Minibinder variants against a universal stress protein

The target is a universal stress protein from Pseudomonadota.

Target sequence: MFKHLLLPTDGSAASELVIAKAMMLAQECGARVTGLHVIQPFHVFAYDVEMVEDTKVTYMAQAEARAARYLAAISKAAAECKVACDVLSVADEHPFEAIIRTAKARECDLITMASHGRRGFKSMLLGSETQKVLTHSNVPVLVWR

Starting binder sequence: SSYKMKPEILYAYADTEEEKKRIEELKKKLAILRQKLLRVFNAMADDLDAKPTEMVIFFDGNFAQKFTFTKINN

Structure prediction before any mutation:
């Protein structure tokens, strides 16, 4: 039976809707959960190096605050379901790579995802990060629709 | 009310014995998981507007199985 689920979140409504389902599944399996948020590095196209540094500091502080909020939603759901849960954020240019790397490092045996992310298609298609995880993952991926 | 579940293999390929073994091990886990998922969906069915729900498990780029959960109406 599955023992350790990876639950990535991007803070989207789609991600948040699956948190409760993922926690109830983990509870039924007696599995623990790792919640993951991937912070994308600051990108800038500018000529002023000094202004870039100040903007980068502000961006990263705000990104970390958002990550804390998204991960708190996962921790809260885990506590309500009495599911053992750790949460973390990592910075990565490509969220799918961080997801796959974390699943391996934490020895997760299942990745659980929504079918699409922040602005996914409304009816049928997988989000681009979800599709990349499916293509590159060496553990099973459960996609909620 | 309650839910019923319909499994459907979307695709399954195995070119090597190792791939076949990994897929068969997953299928055994999924057979157990189906009953657990049905309990999850029944626990969430207290919402009167629950719609049929699908989930798909993908593995290794060469296996996918869909589970469709449908509310039973009398």
């Amino acid at each position: 039976m599955f023992k350790h689920l990876l639950l990535p979140t991007d803070g989207s409504a789609a991600s948040e809707l699956v948190i409760a389902k993922a926690m109830m599944l983990a509870q039924e399996c007696g599995a623990r959960v790792t919640g993951l948020h991937v912070i994308q590095p600051f990108h800038v196209f500018a000529y002023d190096v000094e202004m870039v540094e100040d903007t980068k500091v502000t961006y990263m502080a705000q990104a970390e605050a958002r990550a804390a909020r998204y991960l708190a939603a996962i921790s809260k759901a885990a506590a309500e379901c009495k599911v053992a849960c750790d949460v973390l954020s990592v910075a990565d240019e490509h969220p799918f790579e961080a997801i796959i790397r974390t699943a391996k490092a934490r020895e997760c045996d299942l990745i659980t995802m929504a079918s699409h992310g922040r602005r996914g298609f409304k009816s049928m298609l997988l989000g681009s990060e979800t599709q990349k995880v499916l293509t590159h993952s060496n553990v099973p991926v459960l996609v909620w629709r | 009310s309650s839910y019923k579940m319909k499994p459907e293999i979307l695709y399954a390929y195995a070119d090597t014995e190792e791939e076949k073994k990994r897929i068969e091990e997953l299928k055994k886990k999924l057979a157990i998981l189906r009953q657990k998922l049905l309990r999850v969906f029944n626990a969430m069915a207290d919402d009167l507007d629950a719609k049929p729900t699908e989930m798909v498990i993908f593995f290794d780029g060469n296996f996918a199985q869909k589970f469709t959960f449908t509310k039973i109406n009398n």

All structures and binding outcomes here are computational predictions, and none has been measured.

1. The edit M to L at position 44 scores level with the starting design, which remains the template, the best design so far. In the binder's first helix, M44 lies against target K21 and M24, whereas leucine reaches only M24. Target W144 also exchanges binder F41 for P52, with no evident net effect.

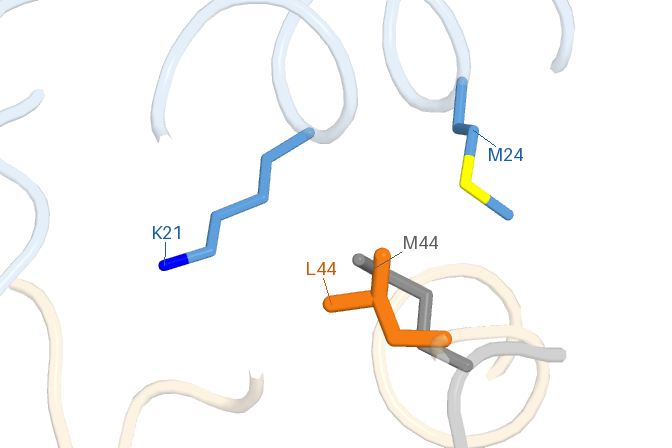
M to L at position 44 beside target K21 and M24, with the old side chain gray, the new one orange and target residues blue. These views use one predicted model apiece and draw its polar contacts as dashes; a bond that most other predictions lack is treated as absent in the text.

2. With F to R at position 58, the design is inferior by the score. In the binder's second strand, F58 covers target L134 and V143 and forms a backbone hydrogen bond with V141. Arginine keeps that bond and L134 but loses V143, while binder F59 leaves target V139. The charged side chain probably covers this nonpolar patch less well than the ring.

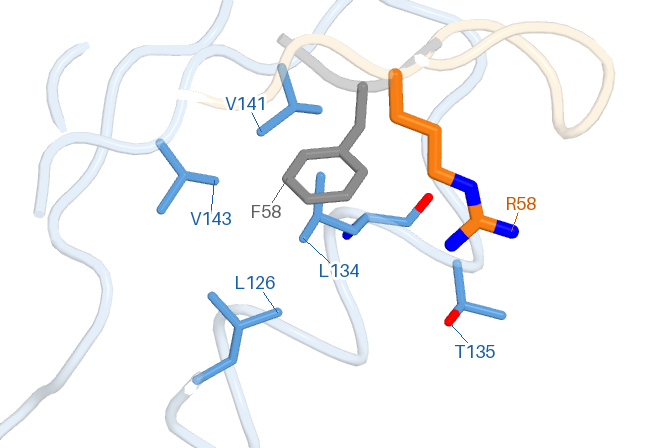
F to R at position 58, with target L126, L134, T135, V141 and V143.

3. Changing A to W at position 43 makes the design less likely to bind, by the model. The helical alanine only grazes target M24, and tryptophan finds no stable partner on the target. The large ring may be hard to accommodate at this edge of the interface.

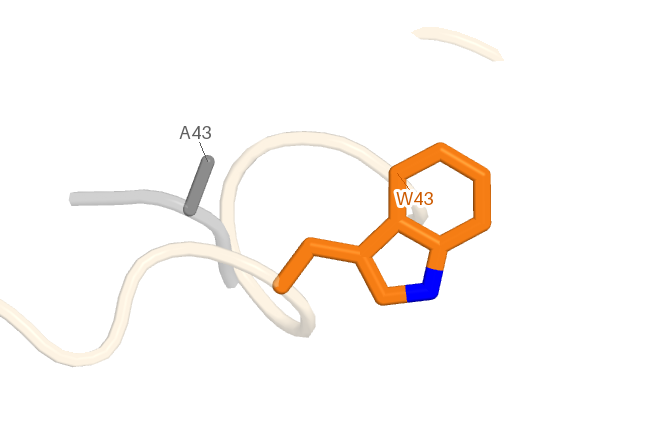
A to W at position 43, with the old binder overlaid on the new pose.

4. The design with M to Q at position 44 is superior by the score and becomes the template. Methionine's packing against target K21 and M24 disappears, and glutamine makes no lasting contact in its place. A polar amide may suit a partly exposed helix position, but the contacts do not explain the gain.

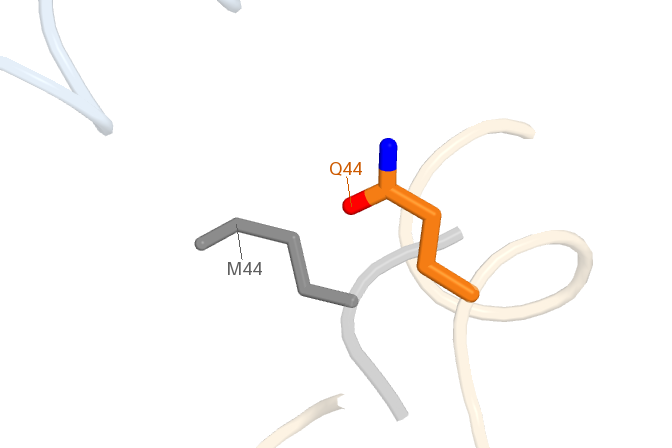
M to Q at position 44, with the old binder overlaid on the new pose.

5. After F to D at position 59, the design is far inferior by the score. The template's F59 rests on target P140, while the variant cannot be placed on the target with confidence. A short, acidic side chain is plausibly costly to bury against proline, although there is no reliable structure to confirm this.

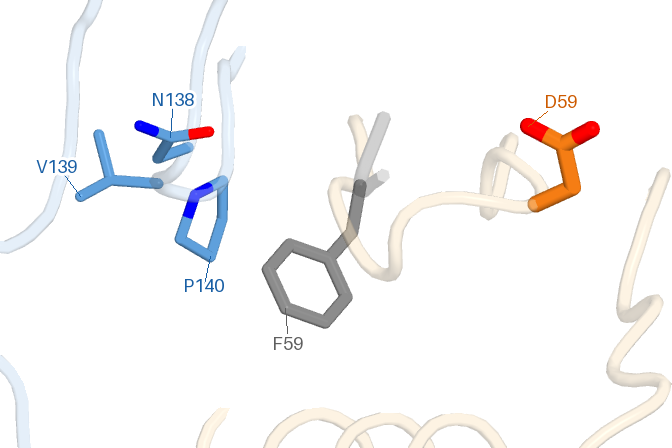
F to D at position 59, with the variant superimposed on the earlier pose near target N138, V139 and P140.

6. Two edits, L to W at position 33 and L to P at position 48, give a design that is more likely to bind, by the model, and both enter the template. Helical L33 touches only target F2, whereas tryptophan spans M1, F2, L25 and C29. Loop position 48 has no consistent target contact before or after. Around target M1 and F2, binder L30 and F59 gain contacts as K29, I32 and K36 lose them. Broader nonpolar packing may help, as may a stiffer loop, but the two effects cannot be separated.

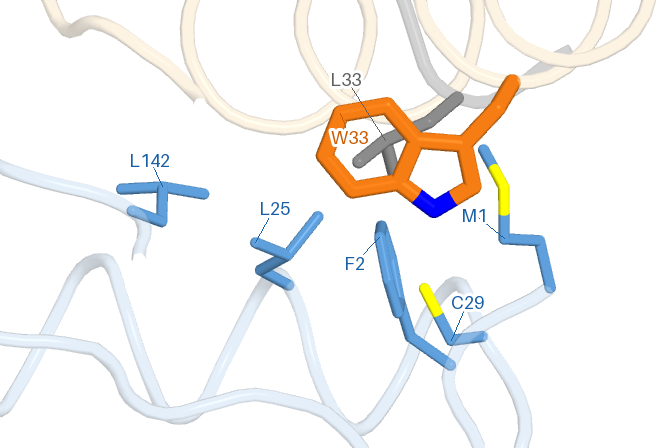
L to W at position 33, with target M1, F2, L25, C29 and L142.

7. With M to E at position 55, the design is superior by the score, and the edit is carried forward. Methionine lies on target L142 and W144, while glutamate instead forms a salt bridge and a backbone hydrogen bond with target R145. The pose shifts: binder W33 and V56 gain target L142, binder L37 gains W144, and binder P52 loses its contacts. The strand appears to slip by one residue, so that E55, I57 and F59 take the backbone partners first held by E54, V56 and F58. The benefit may come from this whole rearrangement, which pairs the new charge while keeping the nonpolar surface covered.

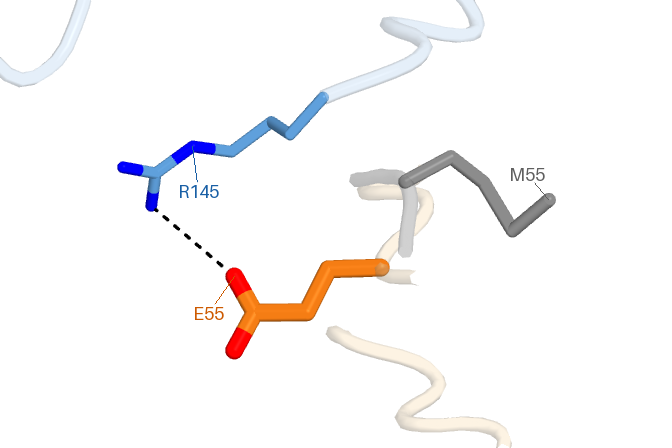
M to E at position 55 beside target R145, with the old binder overlaid on the new pose.

8. Combining E to S at position 55 with V to A at position 56 leaves the score about unchanged, and the template stands. Serine keeps the backbone bond to target R145 without the salt bridge, and alanine only skims L142 and W144, where valine packs. Binder Q44 gains a hydrogen bond to target K21, which may offset these losses and some reduced packing by binder L37 and F58.

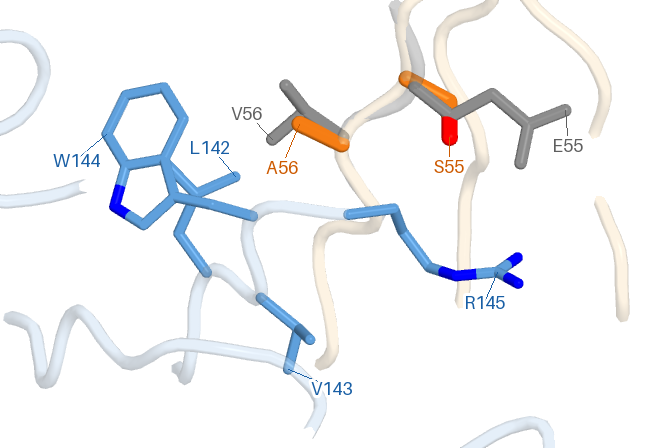
E to S at position 55 and V to A at position 56, with target L142, V143, W144 and R145.

9. By the model, K to H at position 36 makes binding neither more nor less likely, and the edit is not kept. Both side chains pack from the helix against target E28 and C29. Only lysine donates a hydrogen bond to the E28 backbone, so that bond seems dispensable.

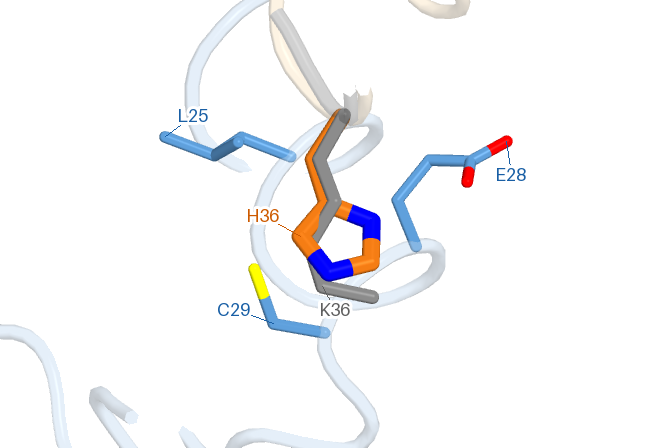
K to H at position 36, with target L25, E28 and C29.

10. The design carrying F to Y at position 59 ties with the template, which retains phenylalanine. In the shifted pose, either ring covers target L134 and V143 while the backbone pairs with V141. The added hydroxyl finds no partner, consistent with the even result.

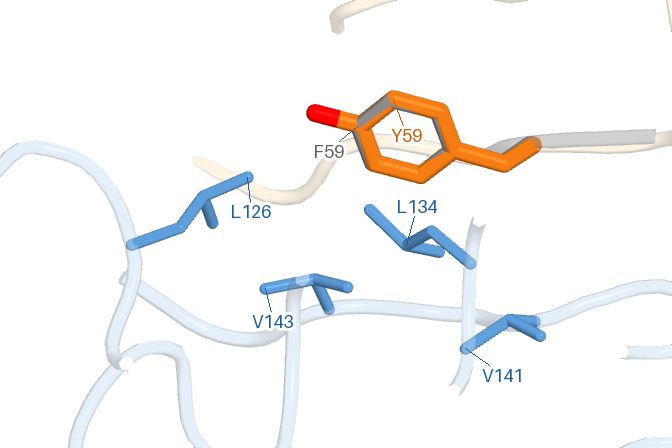
F to Y at position 59, with target L126, L134, V141 and V143.

11. Shortening I to V at position 57 gives an equivalent score, and isoleucine stays. Both residues hydrogen-bond to the backbone of target V143 and lean on R145. Both are also beta-branched and favor strands, which probably matters more here than one methyl group.

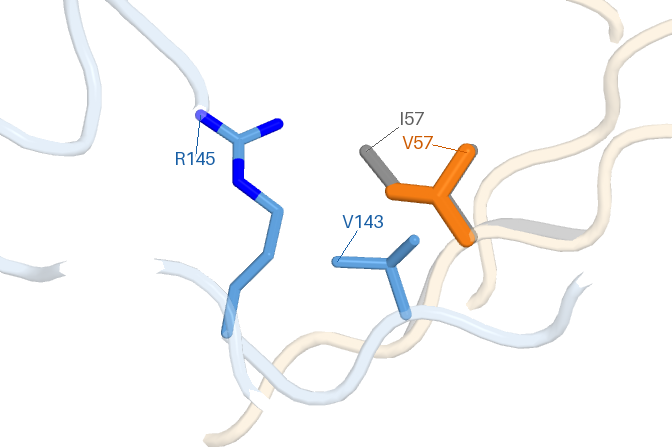
I to V at position 57, with target V143 and R145.

12. With K to E at position 29, the design is about as likely to bind, by the model, and the template is unchanged. Either side chain reaches from the helix to target M1. Tolerance of a reversed charge suggests that the contact relies on the aliphatic stem.

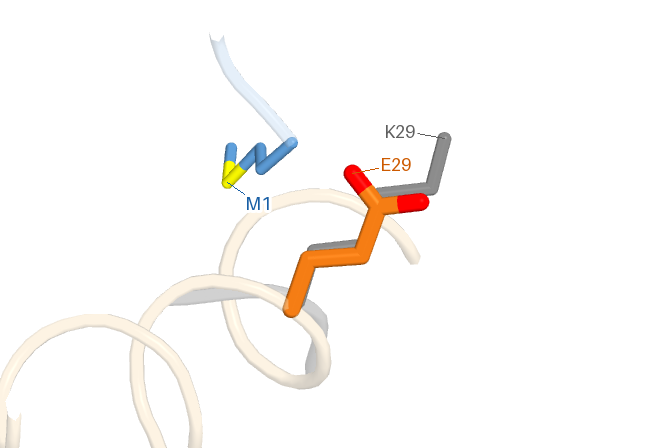
K to E at position 29, beside target M1.

13. Together, W to L at position 33 and E to Y at position 54 score on a par with the template, and neither is adopted. Leucine holds target M1, F2 and L25 but gives up C29 and L142, while binder K29, I32 and K36 regain contacts at the target's N terminus. On the strand, tyrosine packs against target K21, which glutamate hardly reaches. These gains may compensate for the smaller residue at 33.

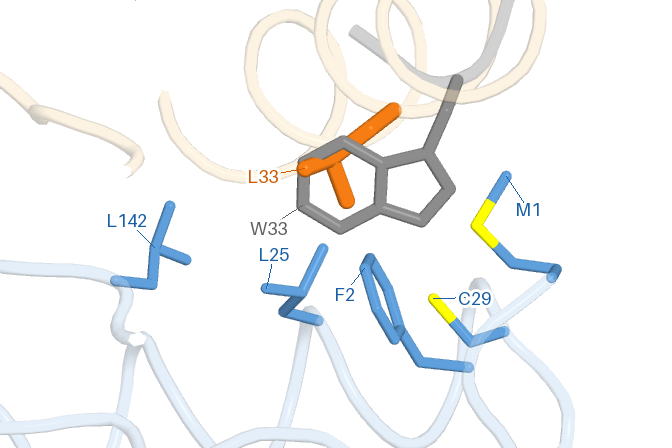
W to L at position 33, with target M1, F2, L25, C29 and L142.

14. The edit F to L at position 58 leaves the score much as it is, so the template keeps its ring. Since the strand's shift, F58 faces target F2, P140 and L142. Leucine loses P140 but retains the others, suggesting that an aliphatic side chain serves this hydrophobic patch adequately.

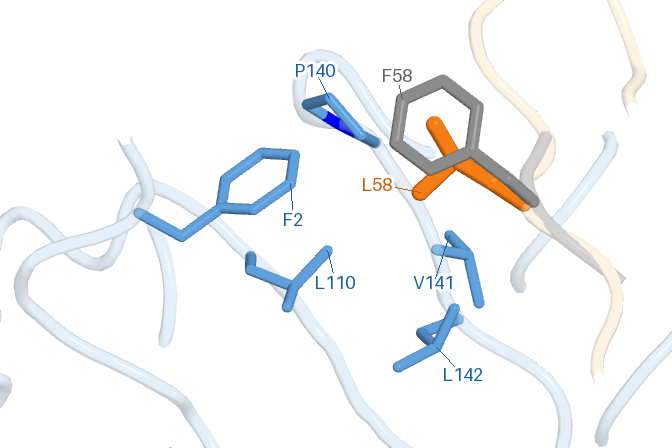
F to L at position 58, with target F2, L110, P140, V141 and L142.

15. Changing R to K at position 39 yields a comparable score and leaves the template in place. Each of these helical residues packs against target E28 and forms a salt bridge with it. Either positive group apparently satisfies the carboxylate.

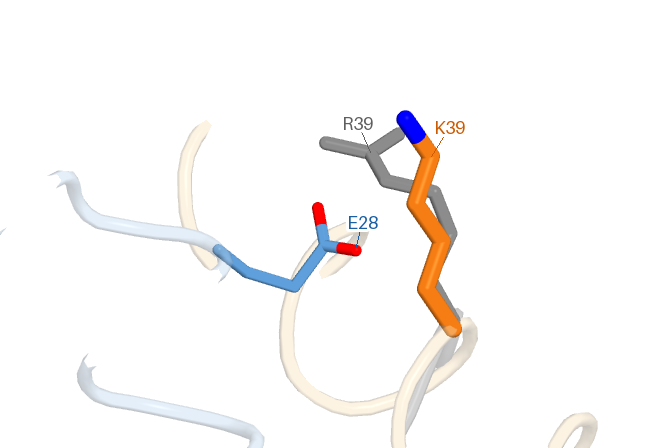
R to K at position 39, beside target E28.

16. A design with W to L at position 33 and F to K at position 59 is roughly as likely to bind, by the model, and does not replace the template. Leucine again loses target C29 and L142 as its helix neighbors pick up M1 and F2. Lysine loses target V143 but keeps the V141 backbone bond, packs on L134 and adds a hydrogen bond to the L134 backbone. That extra bond may explain why lysine is tolerated on the patch where arginine fares poorly in design 2, though the pose and the accompanying edit complicate the comparison.

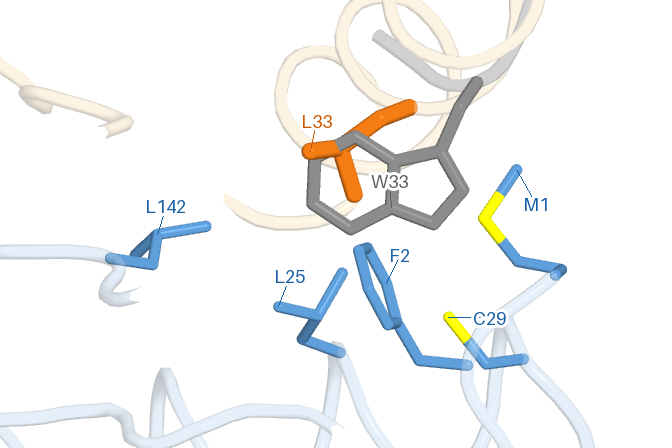
W to L at position 33, shown among target M1, F2, L25, C29 and L142.

17. The edit A to G at position 43 is neutral by the score and is not retained. Glycine, like alanine, only brushes target M24. Taken with design 3, this suggests that the position contributes little packing and tolerates small residues better than bulky ones.

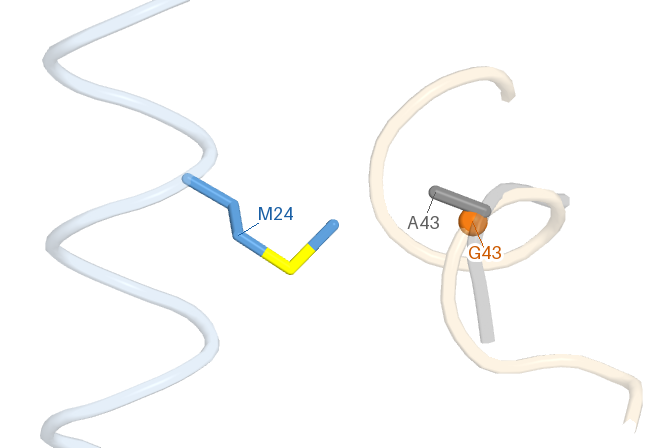
A to G at position 43, beside target M24.

18. For D to H at position 60, the model finds binding about equally likely, and the template holds. Both residues sit on the strand against target P140. Neither forms a salt bridge with the target, so the negative charge appears unnecessary.

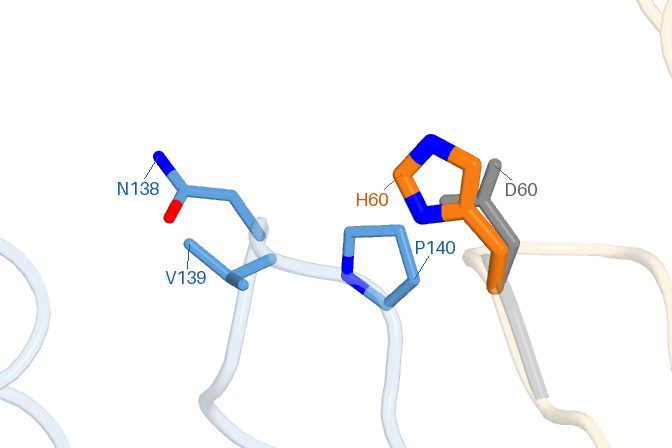
D to H at position 60, with target N138, V139 and P140.

The best design overall is design 7, which is far superior to the start by the score and has a confidently predicted interface. It carries L to W at position 33, M to Q at position 44, L to P at position 48 and M to E at position 55.

Final binder sequence: SSYKMKPEILYAYADTEEEKKRIEELKKKLAIWRQKLLRVFNAQADDPDAKPTEEVIFFDGNFAQKFTFTKINN

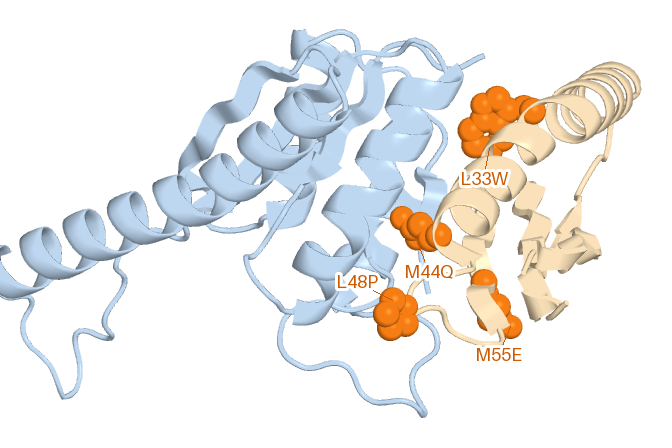
The whole final complex, with the target pale blue, the binder pale orange and the side chains that differ from the start as orange spheres.

The predictions favor a binder that pairs a strand with the target's C-terminal segment and lays a helix over the adjoining nonpolar surface. Binder positions 55, 57 and 59 supply backbone hydrogen bonds to target R145, V143 and V141. Glutamate is preferred to methionine at 55, and either isoleucine or valine suits 57. Position 58 takes phenylalanine or leucine against target F2 and L142, while an aromatic ring at 59 covers target L134 and V143. Serine at 55, alanine at 56 and lysine at 59 are tolerated within paired edits.

On the helix, the favored design places hydrophobic residues at 33, 37, 40 and 41 over a surface that includes target F2, L25 and W144. It has a positive residue at 39 facing target E28, a small one at 43 and glutamine at 44, while positions 29 and 36, like 60 on the strand, allow some variation. The predictions argue against great bulk at 43 and, in the original strand alignment, against arginine at 58 and especially aspartate at 59, where each replaces a ring lying on nonpolar target residues.